Biochemist: What surface does this minibinder cover on the conserved domain protein from Paraprevotella xylaniphila?

Target: MYFCSKKVMLNTFKNYLLINNITIQNEDETTISFKKDDLYYLFVIYKDDPFYFRIMLPNLLQVTDNKDKIIQLVNDINLKFKVAKVFIVDDKNVWISVEQFAYTMDKIDDLFNRIFILYASILEEIKVKIKDL

Starting binder: MEIVNSYYDFAEQLEERGKASPKTKKFIEEYEAAKTKEEKDAVQDKYVGYFTKLFKRVLGVDDDDEE

Backbone model:
Amino acid sequence: MYFCSKKVMLNTFKNYLLINNITIQNEDETTISFKKDDLYYLFVIYKDDPFYFRIMLPNLLQVTDNKDKIIQLVNDINLKFKVAKVFIVDDKNVWISVEQFAYTMDKIDDLFNRIFILYASILEEIKVKIKDL
Amino acid sequence: MEIVNSYYDFAEQLEERGKASPKTKKFIEEYEAAKTKEEKDAVQDKYVGYFTKLFKRVLGVDDDDEE
């Protein structure tokens, strides 16, 4: 039954995107790539953890000469916002991951809506804080 | 500094480190040749599947690494 849980999560999110007129750009067994508000997102699941998913923004910012300030920004965002991780990949790029366990599909569209409201808040906070960097 | 959610910055970093595959280099060439935002977005849209595979390796998604 673990294969059914994996397929249910992917299909549920795919249907959410279609209902909300969000373009799916690529999909495979574990990912859906989609573009929303001119941003390139990933929806990610894991084969061995069927109730867990991530909605991610890869490569949001490039780490430059202001590395210490970027690290402080990342820490501040992680402290302030629920369920989101902001992190540096290869000392080069800042990524965001919003991660959830969902053991039921009941009202899961409301969960997805809330995640994108969270993304809007995080992105606005980052936009303000990086203006002068 | 501004939010820039683009494959170009990631691809340039790979090239600077000598880790850019021929397909990454092709993307860079096409992106740099594009003149408008719409043309640059079209180049990115063309390469979504490729960069998704690269990002999955960074994330360790499905240890099987489907190439």
């Amino acid at each position: 039954m673990y294969f059914c849980s994996k397929k249910v999560m992917l299909n549920t999110f795919k249907n959410y995107l279609l209902i909300n007129n969000i373009t799916i750009q690529n999909e495979d067994e574990t990912t859906i790539s989609f573009k929303k508000d001119d941003l390139y997102y990933l929806f990610v699941i894991y084969k061995d953890d069927p109730f867990y998913f991530r909605i991610m923004l890869p490569n949001l910012l490039q780490v430059t000469d202001n590395k210490d300030k970027i690290i402080q920004l990342v820490n501040d965002i992680n402290l302030k916002f629920k369920v989101a991780k902001v992190f540096i990949v290869d000392d080069k790029n800042v990524w965001i991951s919003v991660e959830q366990f969902a053991y039921t599909m009941d009202k899961i569209d409301d969960l997805f809506n809330r995640i994108f409201i969270l993304y809007a808040s995080i992105l606005e906070e980052i936009k303000v804080k990086i203006k002068d960097l | 500094m501004e939010i820039v959610n683009s494959y170009y910055d990631f691809a340039e970093q790979l090239e600077e480190r000598g880790k850019a595959s021929p397909k990454t280099k092709k993307f860079i060439e096409e992106y740099e040749a594009a003149k408008t935002k719409e043309e640059k977005d079209a180049v990115q849209d063309k390469y979504v599947g490729y960069f998704t595979k690269l990002f999955k390796r960074v994330l360790g998604v499905d240890d099987d690494d489907e190439e």

Structural biologist: The binder's third helix lies across target strands bearing Y40, L42, M56 and W95. Its first helix sits near target N59 and K92, and its N-terminal loop runs along target L60 toward a helix carrying I126 and I130. All structures and effects here come from prediction, with no experimental confirmation. Each round makes substitutions in the template, the best binder so far.

Biochemist: Does I3F with N5S and K56S predict a stronger binder than the starting template, or a weaker one?

Structural biologist: A weaker one. F3 keeps its nonpolar neighbours, but S5 loses the hydrogen bonds to the backbone of target Y40 and P58. In the third helix, S56 bonds to target T31 but gives up the salt bridge with D28. Either shortened side chain could be responsible.

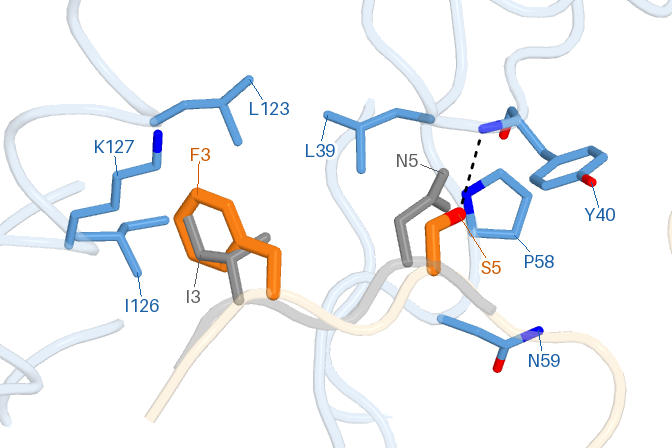
I3F and N5S near target Y40, P58 and I126, with old side chains gray, new ones orange and target residues blue. The close-ups each come from a single predicted structure, whose polar contacts are dashed; only those that persist from model to model count as bonds in the text.

Biochemist: Is predicted binding worse after N5L and D45Q?

Structural biologist: Yes. Leucine touches target L39 but cannot make asparagine's hydrogen bonds. Neutral Q45, in the third helix, still bonds to target Q25 but loses Y40 and the K35 salt bridge.

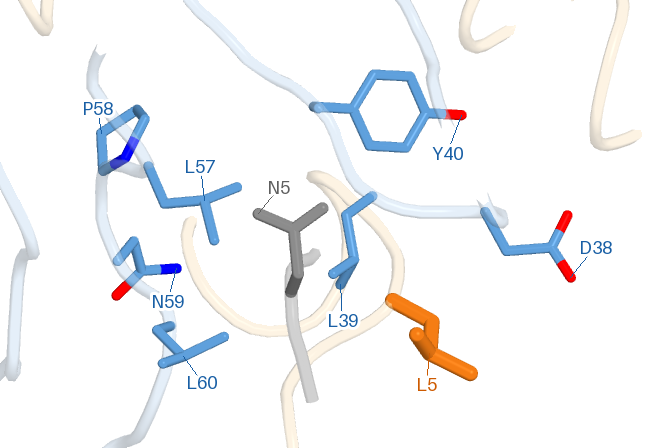
N5L beside target L39, Y40 and P58.

Biochemist: Say what F10N and L59D do to the modelled interaction.

Structural biologist: They loosen it, leaving no reliable placement for the binder. F10 in the first helix rests against target N59, and binder L59, late in the third, against target M56 and W95. Making both polar plausibly removes hydrophobic support.

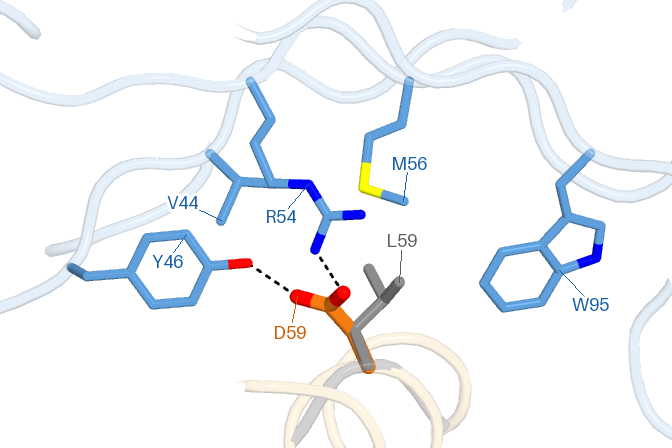
L59D near target M56 and W95.

Biochemist: Stronger or weaker, by prediction, with V4N and E32K?

Structural biologist: Stronger, and this becomes the template. N4 keeps the backbone pairing with target L60, while position 32, in the second helix, has no lasting contact either way. Binder D41 and L59 gain backbone hydrogen bonds to target Y40 and Y46, but the substituted residues' own contacts don't explain the gain.

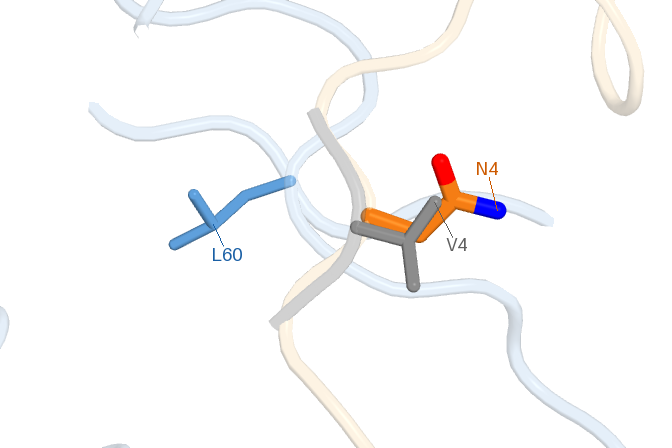
V4N beside target L60.

Biochemist: Are E2G, Y7M and Q13K expected to make binding worse?

Structural biologist: Yes, far worse. Position 2 stays marginal, and M7 touches target Y40 as the tyrosine does. K13, in the first helix, puts a positive charge beside target K92, so repulsion is a plausible contributor.

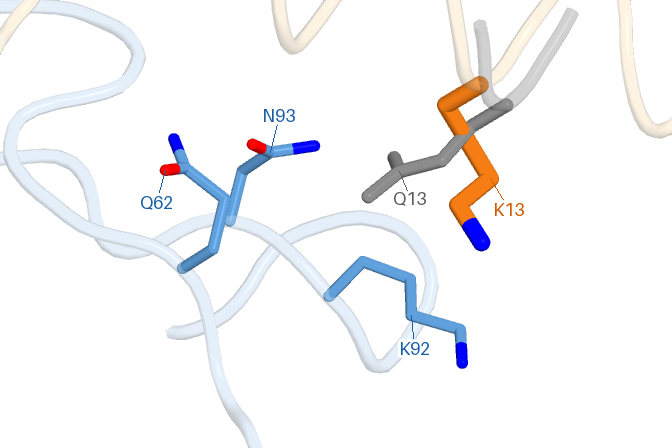
Q13K near target Q62, K92 and N93.

Biochemist: What do S6M and V48I do to the predicted interaction?

Structural biologist: Nothing notable, so the template stays. M6 gains a backbone hydrogen bond to target N59, and I48 in the third helix meets target Q25 and Y40 just as valine does. Binder D45 loses its salt bridge, perhaps offsetting the new bond.

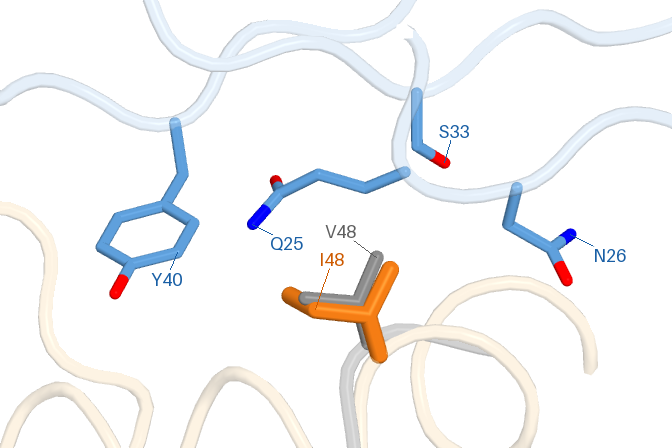
V48I against target Q25 and Y40.

Biochemist: Which better describes the I3L, N4L and K37P variant in the prediction: stronger or weaker?

Structural biologist: Weaker. L3 touches more of the target helix, but L4 loses the backbone pairing with target L60, which may unsettle the loop. Position 37 hardly reaches the target, though proline could disturb the third helix.

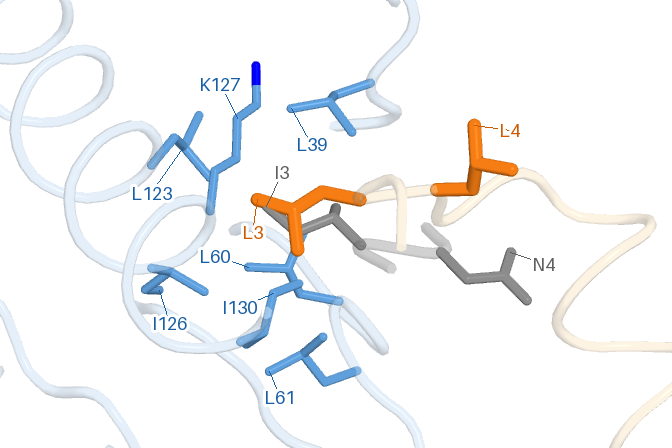
I3L and N4L near target L60, L123, I126 and I130.

Biochemist: Is the modelled binder worse after R17T, Q44E and L59E?

Structural biologist: Yes. T17 drops only faint contacts, and E44 adds a hydrogen bond to target Y40. However, E59 loses leucine's contacts with target M56, W95 and Y46. A carboxylate probably suits that nonpolar patch poorly.

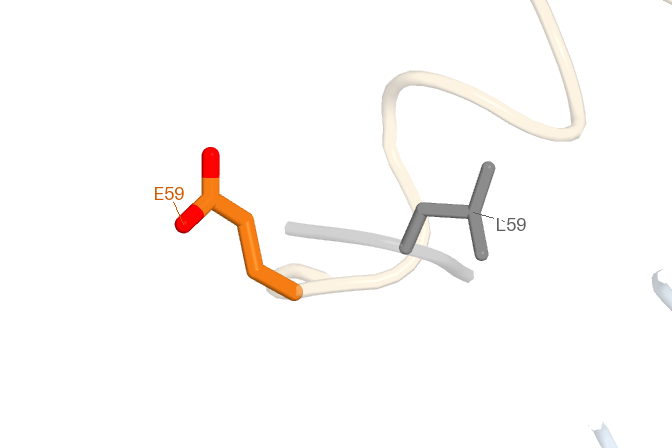
L59E, with the old binder laid onto the new pose and no target residue close enough to draw.

Biochemist: Say what Q44F, D45G and L59M do to the computed interaction.

Structural biologist: They loosen it. F44 lies against target Q25 and Y40, and M59 reaches target L42, V44 and M56 but leaves W95. G45 forfeits the bonds to target Q25, Y40 and K35, and glycine tends to destabilize helices. I suspect that loss, though it isn't isolated.

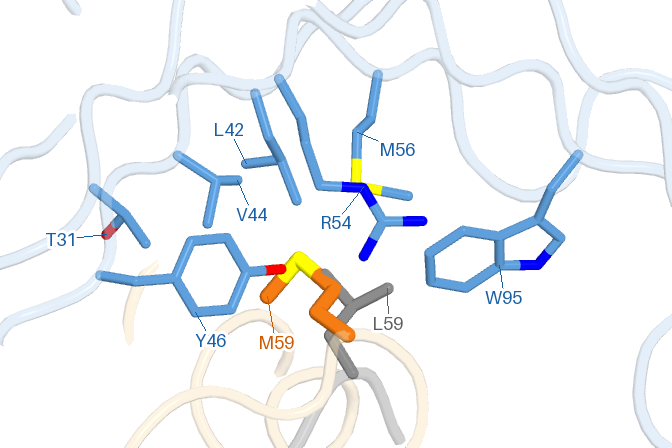
L59M among target L42, V44, M56 and W95.

Biochemist: Do M1Y, E16Q and R17P predict a stronger binder or a weaker one?

Structural biologist: A weaker one. Y1 gains contacts, including a hydrogen bond to target T64, while positions 16 and 17 lose their slight hold near target K92. Proline may distort the first helix, and several polar contacts along the third also disappear.

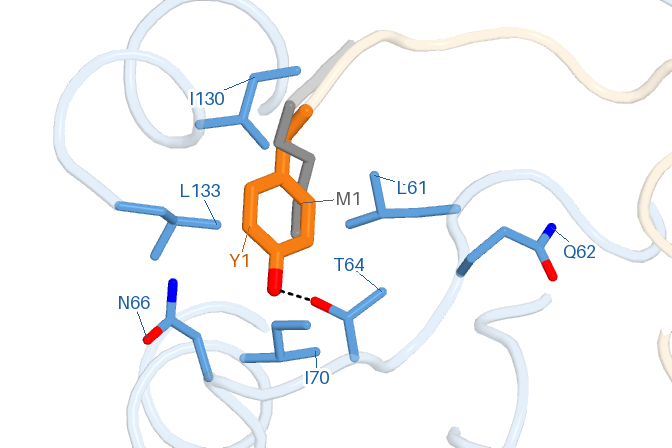
M1Y near target T64, I70 and I130.

Biochemist: Is predicted binding worse with E2K, Y7E and R17E?

Structural biologist: Yes, far worse, even though E17 forms a salt bridge with target K92. K2 remains peripheral, and E7 loses the tyrosine's contact with target Y40. Both rounds replacing Y7 fare very badly, suggesting its ring matters, but both also change E2.

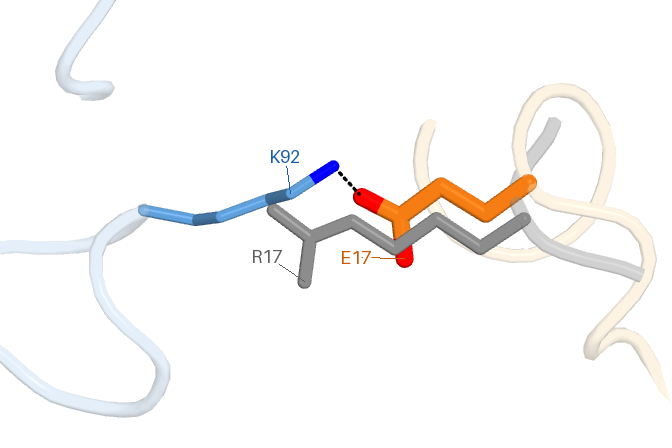
R17E beside target K92, with the old binder laid onto the new pose.

Biochemist: What does F55W alone do to the modelled interaction?

Structural biologist: It holds about level, and the template stays. In the third helix, tryptophan keeps phenylalanine's contacts with target L42, P58, N59 and W95 and adds Y40. There seems to be room for the larger ring, but no reward.

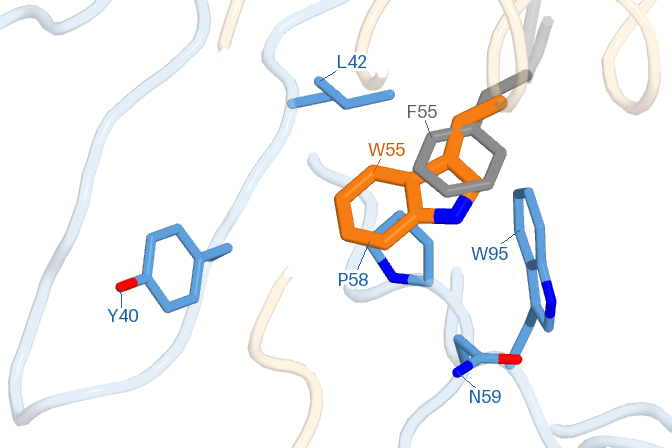
F55W among target Y40, L42, P58 and W95.

Biochemist: Is the N5E, Q13N and R17K variant expected to be stronger or weaker?

Structural biologist: Stronger, and all three enter the template. N13 hydrogen-bonds to target Q62, K17 to the backbone of target D90, and binder N4 and S6 gain bonds to target N59. Those gains may outweigh E5 losing asparagine's backbone partners.

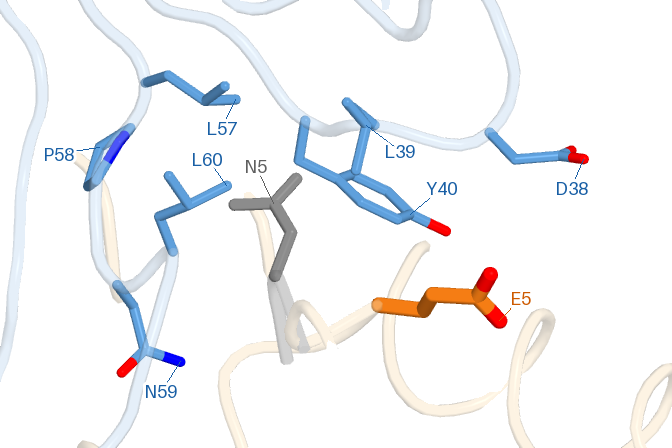
N5E near target D38, Y40 and P58.

Biochemist: Is computed binding worse after S6A and D64E?

Structural biologist: Yes, far worse. A6 touches target N59 but loses the backbone hydrogen bond, and E64, in the C-terminal tail, loses the salt bridge with target K47. Binder N4 also loses contacts. These losses don't readily explain so large a drop.

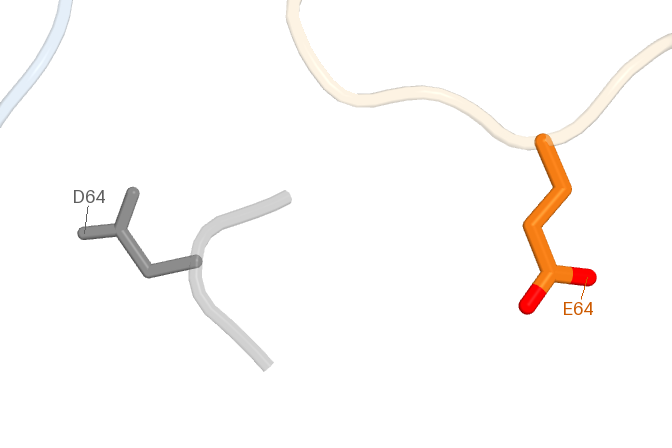
D64E, with the old binder laid onto the new pose and no target residue near enough to show.

Biochemist: Say what N4H does to the predicted interaction.

Structural biologist: Nothing notable, so N4 stays. Histidine gives up the bonds to target N59 but keeps the backbone pairing with L60 and adds a backbone bond to Q62. The main chain may matter most here.

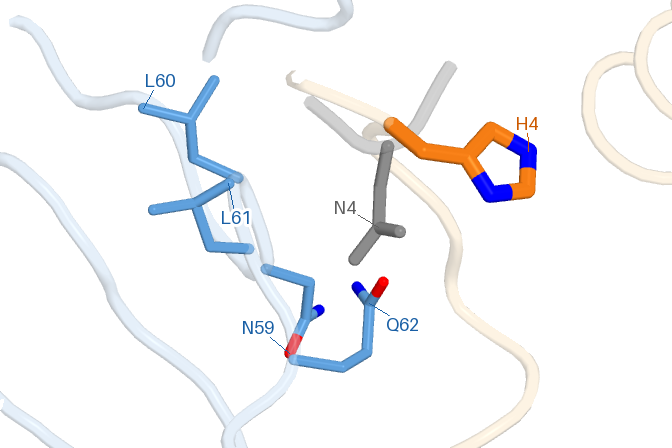
N4H beside target N59, L60 and Q62.

Biochemist: Does E5N give a stronger or a weaker binder in the prediction?

Structural biologist: A stronger one, and it becomes the template. Glutamate only grazes target D38 and Y40, whereas asparagine nestles against L39 and Y40 and bonds to the backbone of Y40, P58 and N59. Its amide can donate hydrogen bonds, which a carboxylate cannot. The earlier gain with N5E therefore probably comes from Q13N, R17K or both.

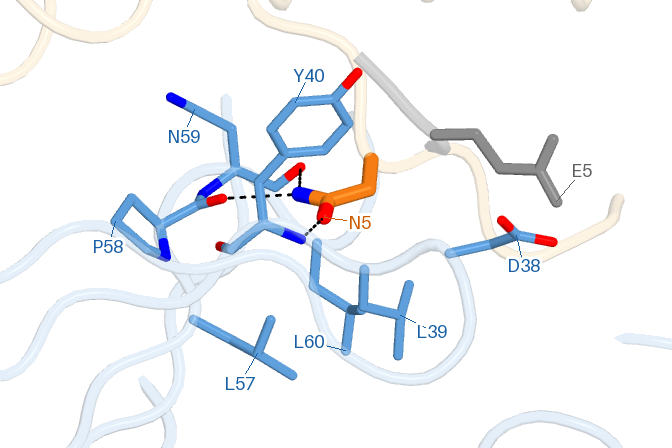
E5N beside target L39, Y40, P58 and N59.

Biochemist: Which design is best overall?

Structural biologist: This template, carrying V4N, Q13N, R17K and E32K, is predicted to bind far better than the start.

Final binder: MEINNSYYDFAENLEEKGKASPKTKKFIEEYKAAKTKEEKDAVQDKYVGYFTKLFKRVLGVDDDDEE

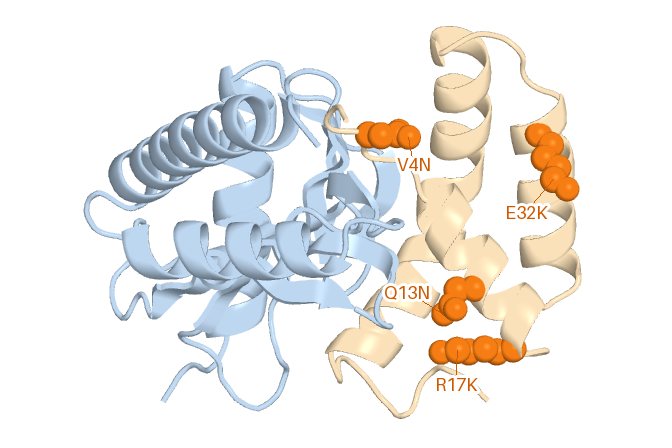
The final complex, with the target pale blue, the binder pale orange and side chains differing from the start as orange spheres.

Biochemist: So what does this target want from a binder?

Structural biologist: The predictions favor an N-terminal loop with nonpolar residues at 1 and 3 against the target helix, backbone pairing from position 4 to target L60, and asparagine at 5, the clearest side-chain preference. In the first helix, they favor keeping Y7 and F10, with a neutral amide at 13 near target K92.

In the third helix, they favor D45 for target Q25, Y40 and K35, valine or isoleucine at 48, an aromatic ring at 55, K56 for target D28, and leucine at 59 against target M56 and W95. In the tail, D64 pairs with target K47.

They disfavor acids at 7 or 59, lysine at 13, and proline or glycine in the helices, though those lessons come from combined substitutions. Extra bulk and added contacts don't by themselves promise better predicted binding.